# Designing a minibinder for the CBM6 domain of xylanase A

The target is the CBM6 carbohydrate-binding domain of endo-1,4-beta-xylanase A from Thermoclostridium stercorarium: SNIQAEDYDSSYGPNLQIFSLPGGGSAIGYIENGYSTTYKNIDFGDGATSVTARVATQNATTIQVRLGSPSGTLLGTIYVGSTGSFDTYRDVSATISNTAGVKDIVLVFSGPVNVDWFVFS

The starting design is a helical minibinder of 91 residues: MFDSFTPEQVQSIYAAFKGQYAFLKEVHPAYLRGEGGADALFREQVTILHARVRRKLARFGLPPPPADLSADEKYDYIERLMEHLERRLAQ

In silico complex, binder last:
């Protein structure tokens, strides 16, 4: 099931904020290079090899998916092209290393991007 | 009310919400004065935080606050929760 981006268990980023979306729900944003969000106890079941995130950004950026900590094993990188604005959301997918069982996941950001949710499959 | 939280739950809940709570505390006086930009910001942010708190408590099997509270009631609950957690962590 989808992981709501705002349901992080911890974060690094002095200006990171959560905000309401017009259609309902929330997103995280006001993200700068080096910010991160941590999601504990994610159940990958028998394994996942892909991540999909619903994102909005004016300029292209990346989101690293790491295991355990912001400097942990890199599972994969989501390459986010411009969606035209911080209000225009698109689904973007990336391959990750096969990951199974219950793990802590960290998103590490390289620049501005709004994230609604993400999901492993 | 919050006395049954395990030490692990106390730390996890506090870590998840301390930043947003600090922000709400900073804006709260302006909200109480009815300043227009602060009023809208506070109402949005307390709604978001309250929903996050409800979901996290539910994941721990802990009783969440009611969903249908006013902004003032949401903040009162969050303040009581966070101040309790701060006292527990100071012990």
């Amino acid at each position: 099931s989808n992981i709501q981006a705002e349901d992080y268990d911890s974060s690094y980023g002095p200006n990171l904020q959560i905000f309401s979306l017009p259609g309902g729900g929330s997103a995280i944003g006001y993200i700068e290079n080096g910010y991160s969000t941590t999601y504990k106890n994610i159940d990958f079941g028998d394994g996942a090899t892909s991540v999909t995130a619903r994102v909005a950004t004016q300029n292209a950026t990346t989101i690293q998916v790491r295991l355990g900590s912001p400097s942990g094993t890199l599972l994969g990188t989501i390459y986010v092209g411009s969606t035209g604005s911080f209000d225009t959301y698109r689904d973007v997918s990336a391959t990750i290393s096969n990951t199974a069982g219950v793990k802590d996941i960290v998103l590490v950001f390289s620049g501005p991007v709004n994230v609604d949710w993400f999901v492993f499959s | 009310m919050f006395d049954s939280f395990t030490p692990e739950q106390v730390q996890s809940i506090y870590a998840a919400f301390k930043g947003q709570y600090a922000f709400l505390k900073e804006v709260h006086p302006a909200y109480l004065r009815g300043e227009g930009g602060a009023d809208a910001l506070f109402r949005e942010q307390v709604t978001i935080l309250h929903a996050r708190v409800r979901r996290k408590l539910a994941r721990f099997g802990l009783p969440p606050p009611p969903a249908d509270l006013s902004a003032d009631e949401k903040y009162d609950y969050i303040e009581r929760l966070m101040e309790h957690l701060e006292r527990r962590l100071a012990q």

The site on the target has two parts. One is an acidic stretch, where loop residues E6, D7 and Y8 lead into D9 on a strand. The other is the strand carrying I18, F19 and S20. Helix 2 of the binder spans both, with E44, Q45 and I48 along that strand and R52, R55 and K56 at the acidic stretch. From helix 1, A16 rests against target D9.

All the structures and binding effects described here are computed predictions, and none has been measured. Each trial makes one or more mutations in the baseline, meaning the best binder design up to that point.

1. What do Q45I and K56Q do together? Both sit on helix 2, where Q45 hydrogen-bonds to the backbone of target I18 and K56 forms a salt bridge with target D9. The pair is predicted to weaken binding greatly and is dropped. The binder no longer has a reliable position on the target. Isoleucine cannot make a side-chain hydrogen bond and glutamine has no charge, so either loss, or both, could be responsible.

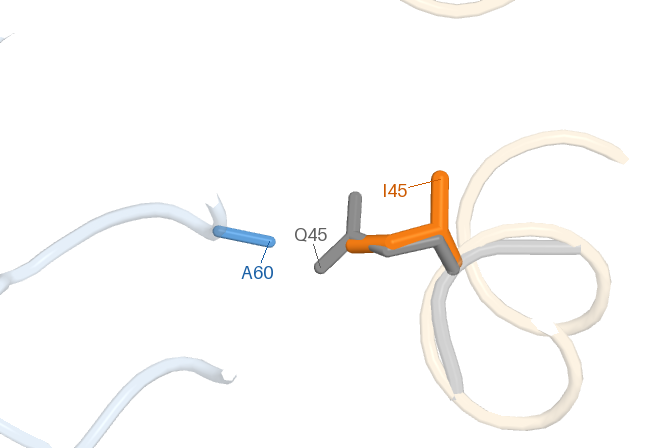
Q45I near target A60, with the old binder laid onto the new pose; in the close-ups, old side chains are gray, new ones orange and target residues blue. Here and below, any dashes link polar atoms that lie close in one sampled model; the discussion ignores those that don't recur across predictions.

2. How does A16K fare, putting a lysine where a small alanine on helix 1 rests against target D9? Predicted affinity falls, and the baseline stays. The modelled pose is too uncertain to give contacts. A positive charge beside an aspartate looks attractive, but the helix may lie too close to the target to fit a long side chain.

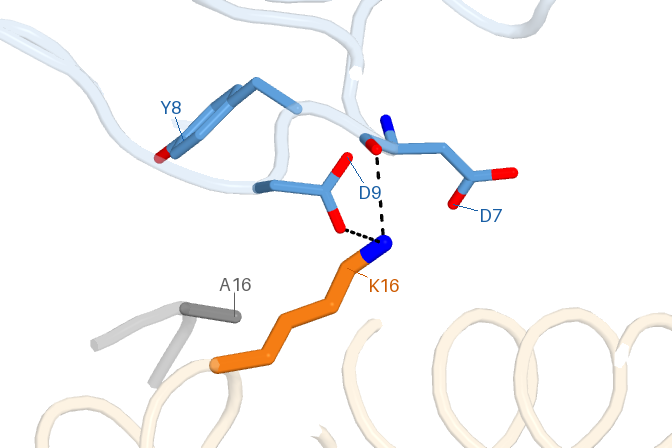
A16K beside target D7, Y8 and D9.

3. What about E26K, a charge reversal at a helix 1 position with no lasting target contact? It is predicted to be neutral and is not kept. The lysine does not engage the target either, which suggests that its charge is too far from the acidic stretch to matter.

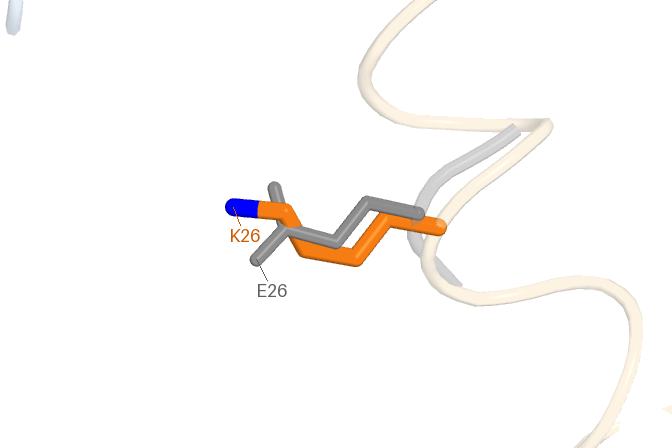
E26K, with no target residue near enough to draw.

4. What happens with A16R, which swaps the alanine against target D9 for arginine? This mutation is expected to hurt, so alanine remains. As with lysine, the binder cannot be placed with confidence. Arginine generally pairs well with carboxylates, so a shortage of room is again a plausible cause.

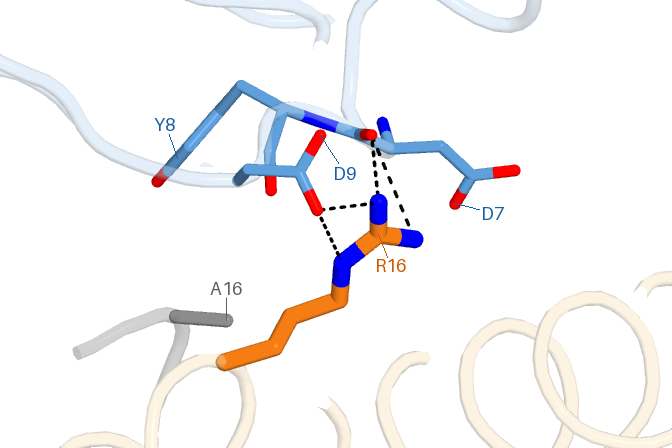
A16R beside target D7, Y8 and D9.

5. How does A16K behave alongside R55N? A16 touches target D9, while R55 on helix 2 forms salt bridges with target E6 and D7 and lies against D7. The combination is predicted to be deleterious and is set aside. No dependable pose emerges. Asparagine cannot supply those salt bridges, but A16K is already unfavorable alone, so the cost of R55N is unknown.

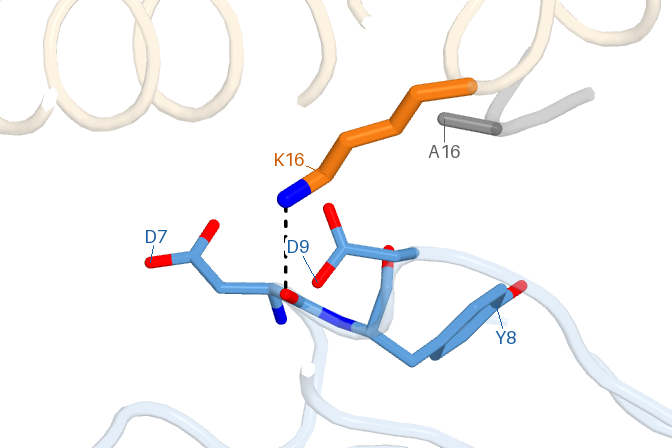
The A16K mutation of this pair, with target D7, Y8 and D9.

6. What comes of A15E, on helix 1, where the alanine only grazes target D9? Predicted affinity rises, and A15E enters the baseline. The glutamate also only grazes D9, but neighboring A16 gains a backbone-to-backbone hydrogen bond with that residue. Charge pairing cannot explain a gain from placing one acid near another. The benefit may be indirect, through a small shift in how helix 1 sits against the strand.

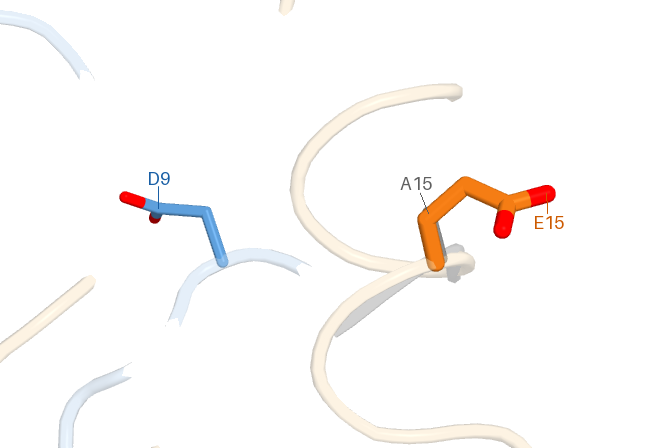
A15E next to target D9.

7. What is the effect of A16F with R55N? A16 now both touches target D9 and shares a backbone hydrogen bond with it, and R55 still pairs with target E6 and D7. The result is predicted to be severely damaging, and neither mutation is kept. The pose becomes uncertain. Phenylalanine is uncharged, so bulk is what it shares with lysine and arginine at position 16, though the loss of R55 may also contribute.

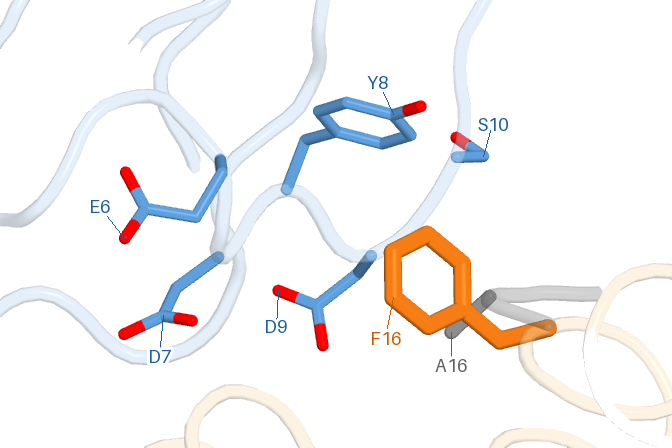
A16F with target E6, D7, Y8, D9 and S10.

8. What does I48H do in the middle of helix 2, where isoleucine nestles against target I18 and F19? Predicted affinity falls sharply, so I48 stays. The histidine variant has no trustworthy pose. The likely reason is that a flat, polar ring is a poor substitute for a branched hydrocarbon on this hydrophobic patch, since burying polar atoms without partners is costly.

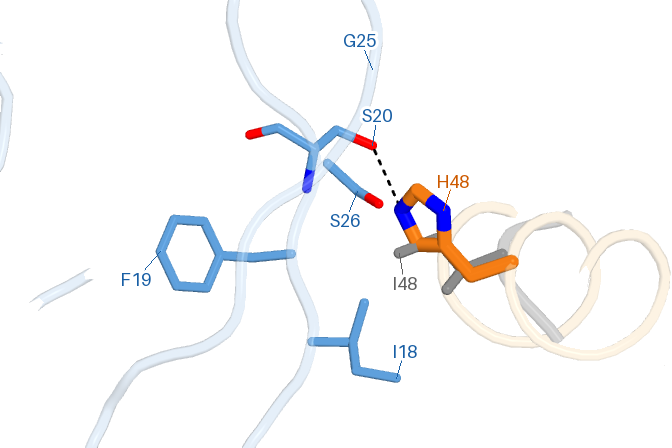
I48H with target I18, F19, S20, G25 and S26.

9. What follows from V53A, which trims a helix 2 residue that makes no regular contact with the target? It is predicted to strengthen binding and is carried forward. The alanine also stays off the target, yet binder Q20 now meets target I18, and I48 reaches target S26. A smaller side chain may let the binder's helices settle differently, improving the fit elsewhere.

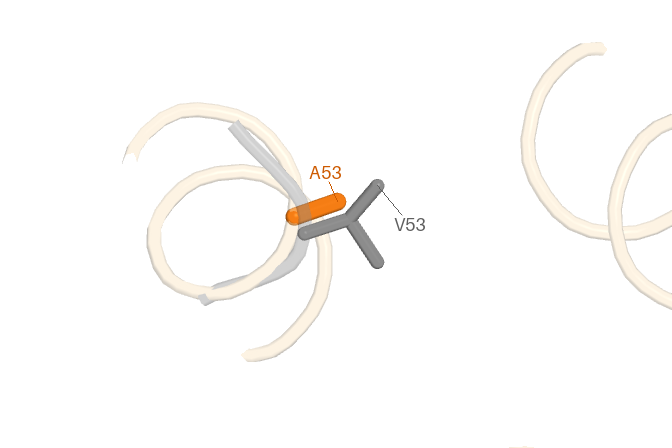
V53A, with no target residue close enough to show.

10. How do A38G on helix 2 and H84Y on helix 3 fare, given that neither original residue engages the target? Together they are predicted to be slightly beneficial, and both join the baseline. The new residues make no consistent target contact either, so the interface does not explain this small gain, and neither mutation can claim it alone.

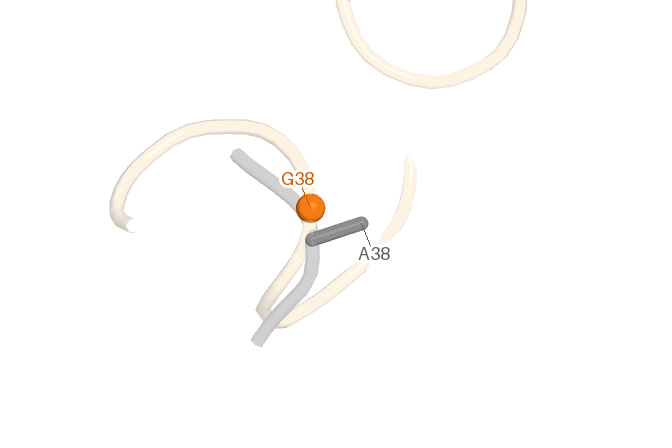
A38G, with no target residue in drawing range.

11. What about A16S with F60E? A16 lies against target D9 and bonds to it through the backbone, while F60 on helix 2 is off the interface. The pair is predicted to be tolerated, with no real gain, and the baseline is unchanged. S16 still touches D9 and hydrogen-bonds to its backbone, and E60 finds no target partner. Serine is close to alanine in size, which supports the idea that position 16 needs to be small.

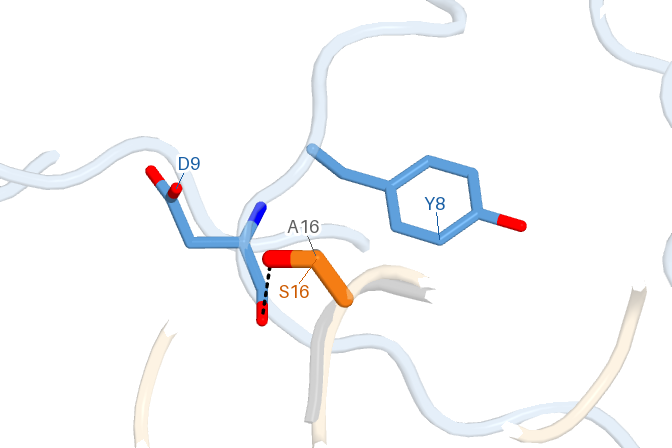
A16S beside target Y8 and D9.

12. What happens when L41K on helix 2 is combined with I78A on helix 3? Neither hydrophobic residue has a stable contact with the target. The change is predicted to be advantageous, and both mutations are adopted. K41 forms a hydrogen bond to target Q17, while A78 remains outside the interface. Lysine's long reach and polar tip plausibly extend the contact along the strand, although I78A may share the credit.

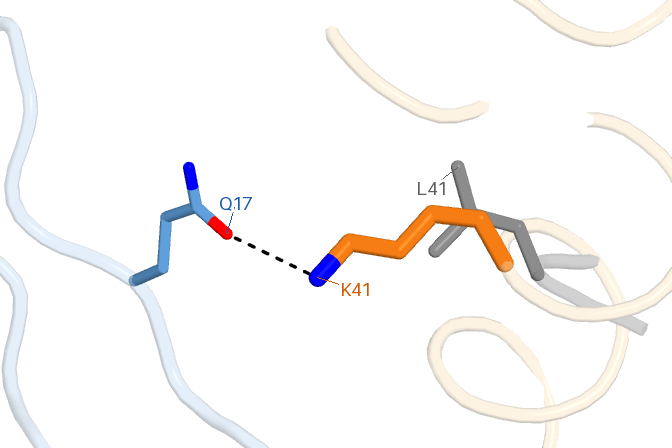
L41K with target Q17.

13. How does the design respond to K56R and R59H on helix 2? K56 makes a salt bridge with target D9, and R59 only brushes target D7 and D9. The pair is predicted to weaken binding and is discarded. R56 keeps the bridge and adds hydrogen bonds to the backbone of target D7 and Y8, R55 now touches target Q4, and H59 has no lasting contact. However, A16 loses its packing against D9, and R52 loses both its packing and its hydrogen bond at Y8. The larger arginine may win its contacts at the expense of more useful ones, but R59H could also be at fault.

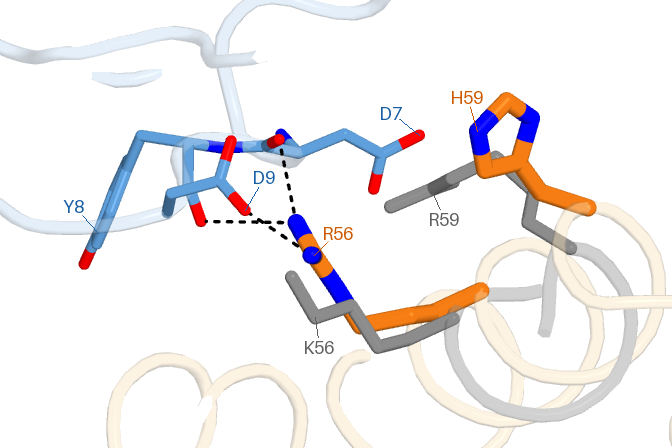
K56R and R59H with target D7, Y8 and D9.

14. What do K41N and R87E bring? K41 hydrogen-bonds to target Q17, and R87 on helix 3 has no regular target partner. They are expected to hurt badly, and the baseline stands. The shorter N41 loses Q17 and I48 loses target S26, although E44 gains a hydrogen bond to target S20 and R59 a salt bridge to target D7. Lost reach may matter. Both mutations also make the binder more negative, which could be unfavorable at an acidic site.

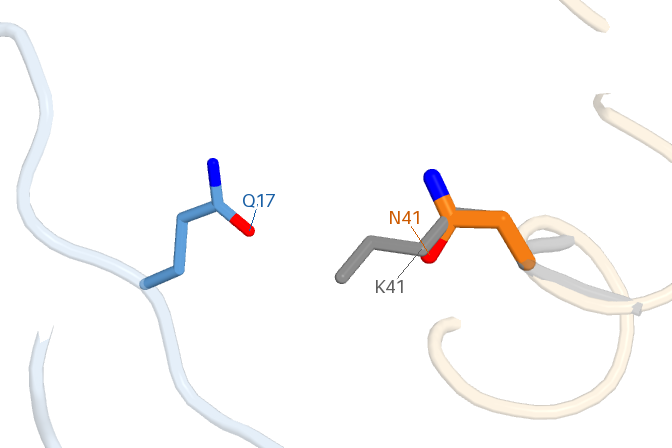
K41N with target Q17.

15. What is the combined effect of P29A on helix 1, T47S on helix 2 and P63E in a loop? None of the original residues holds a contact with the target. Predicted affinity rises, and all three are carried forward. Their replacements also stay off the target, but binder F23 now lies against target Q17, while K41 loses its bond to Q17 and I48 its contact with target S26. Those lost contacts therefore seem dispensable. Removing a helical proline may let helix 1 adjust, though the trial does not isolate that mutation.

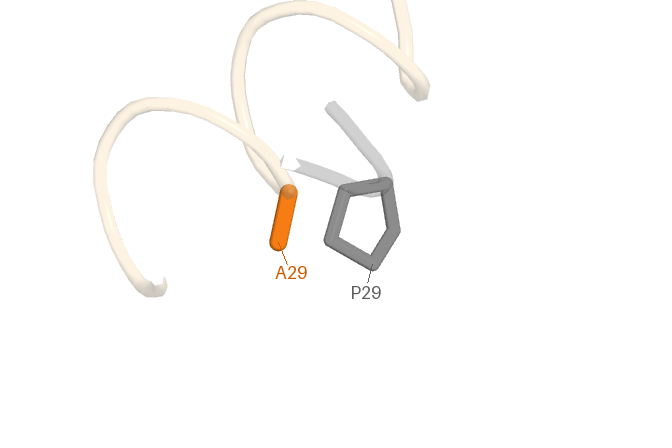
P29A, with no target residue near enough to appear.

16. How do Q11R on helix 1 and A78V on helix 3 play out, at positions with no persistent target contact? Predicted affinity is about the same, and neither is retained. Neither new side chain engages the target. As with E26K, extra positive charge without a partner seems to offer little.

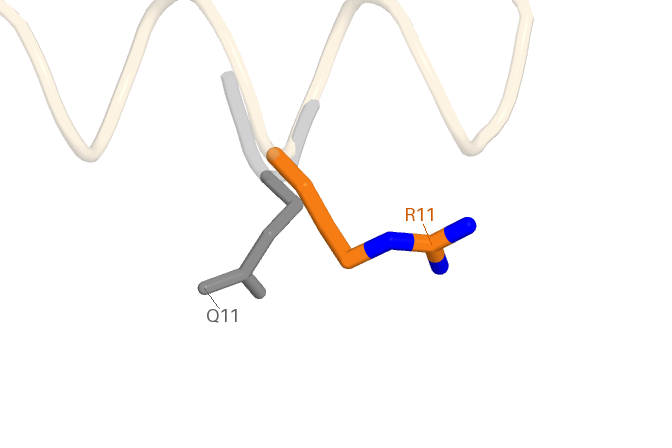
Q11R, with no target residue close enough to draw.

17. What results from E35D in a loop and F60L on helix 2, both outside the interface? The pair is expected to help slightly, and it gives the new baseline. D35 and L60 make no stable target contacts either. Both keep the general chemistry of the residues they replace, and the contacts offer no explanation for the gain.

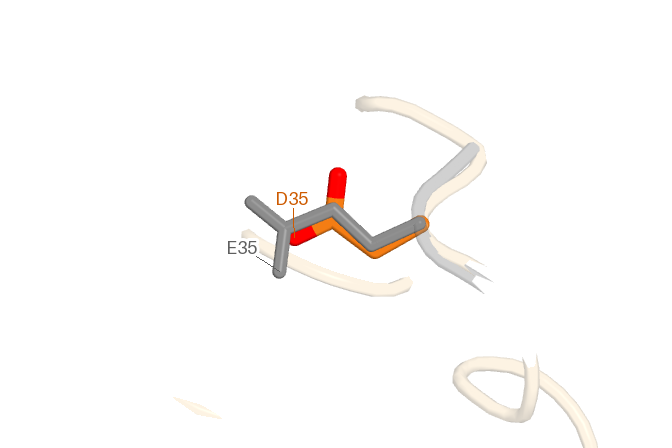
E35D, with no target residue within drawing distance.

18. What does A51D do? This helix 2 alanine neighbors R52 but has no consistent target contact of its own. The mutation is predicted to be neutral and is left out. The aspartate does not engage the target either, which probably explains why a negative charge is acceptable so near the binding face.

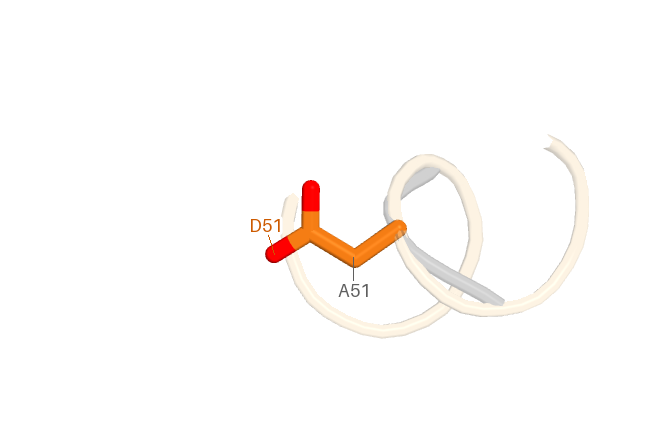
A51D, with no target residue near enough to show.

19. How does F23Q fare on helix 1, where the aromatic ring lies against target Q17? It is predicted to be tolerated without improving binding, so the baseline keeps F23. The glutamine instead hydrogen-bonds to the backbone of target L16. At this edge of the site, a polar contact appears to be a fair trade for packing.

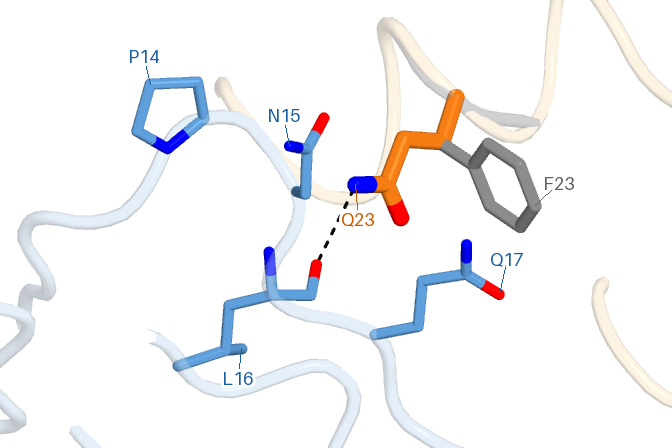
F23Q with target P14, N15, L16 and Q17.

The best design overall is the one from trial 17, carrying A15E, P29A, E35D, A38G, L41K, T47S, V53A, F60L, P63E, I78A and H84Y. It is predicted to bind far better than the start, and its interface is modelled with confidence.

Its sequence is: MFDSFTPEQVQSIYEAFKGQYAFLKEVHAAYLRGDGGGDAKFREQVSILHARARRKLARLGLEPPPADLSADEKYDYAERLMEYLERRLAQ

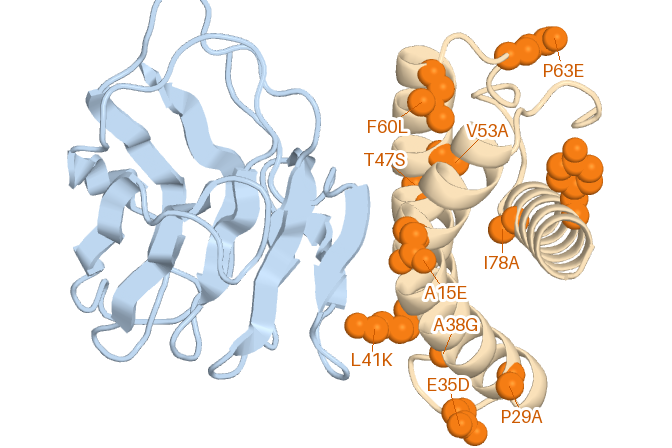
The whole final complex, with the target in pale blue, the binder in pale orange and side chains that differ from the start as orange spheres.

For this target, the predictions favor a helix that offers positive charge to the acidic stretch. In the final model, binder R55 pairs with target E6 and D7, and K56 and R59 pair with target D9. R52 hydrogen-bonds to the backbone of target E6 and Y8 and also touches I18, linking the two parts of the site. Along the strand, the favored arrangement is a hydrophobic I48 against target I18 and F19, with polar E44 and Q45 bonding to the backbone of target S20 and I18, respectively. Of these binder positions, only I48 is tested alone.

On helix 1, the predictions favor a small residue at position 16, alanine or serine, close against target D9, with glutamate beside it at 15. Binder Q20 adds packing against target I18, and position 23 accepts either phenylalanine or glutamine. Positions without a direct contact matter too: alanine is preferred to valine at 53, and lysine at 41 is worth keeping, though its evidence comes from paired mutations.

The predictions argue against long or bulky side chains at 16, even positively charged ones, and against histidine at 48. They also disfavor giving up the Q45 and K56 contacts together, combining K41N with R87E, and adding contacts around position 56 at the expense of those made by A16 and R52.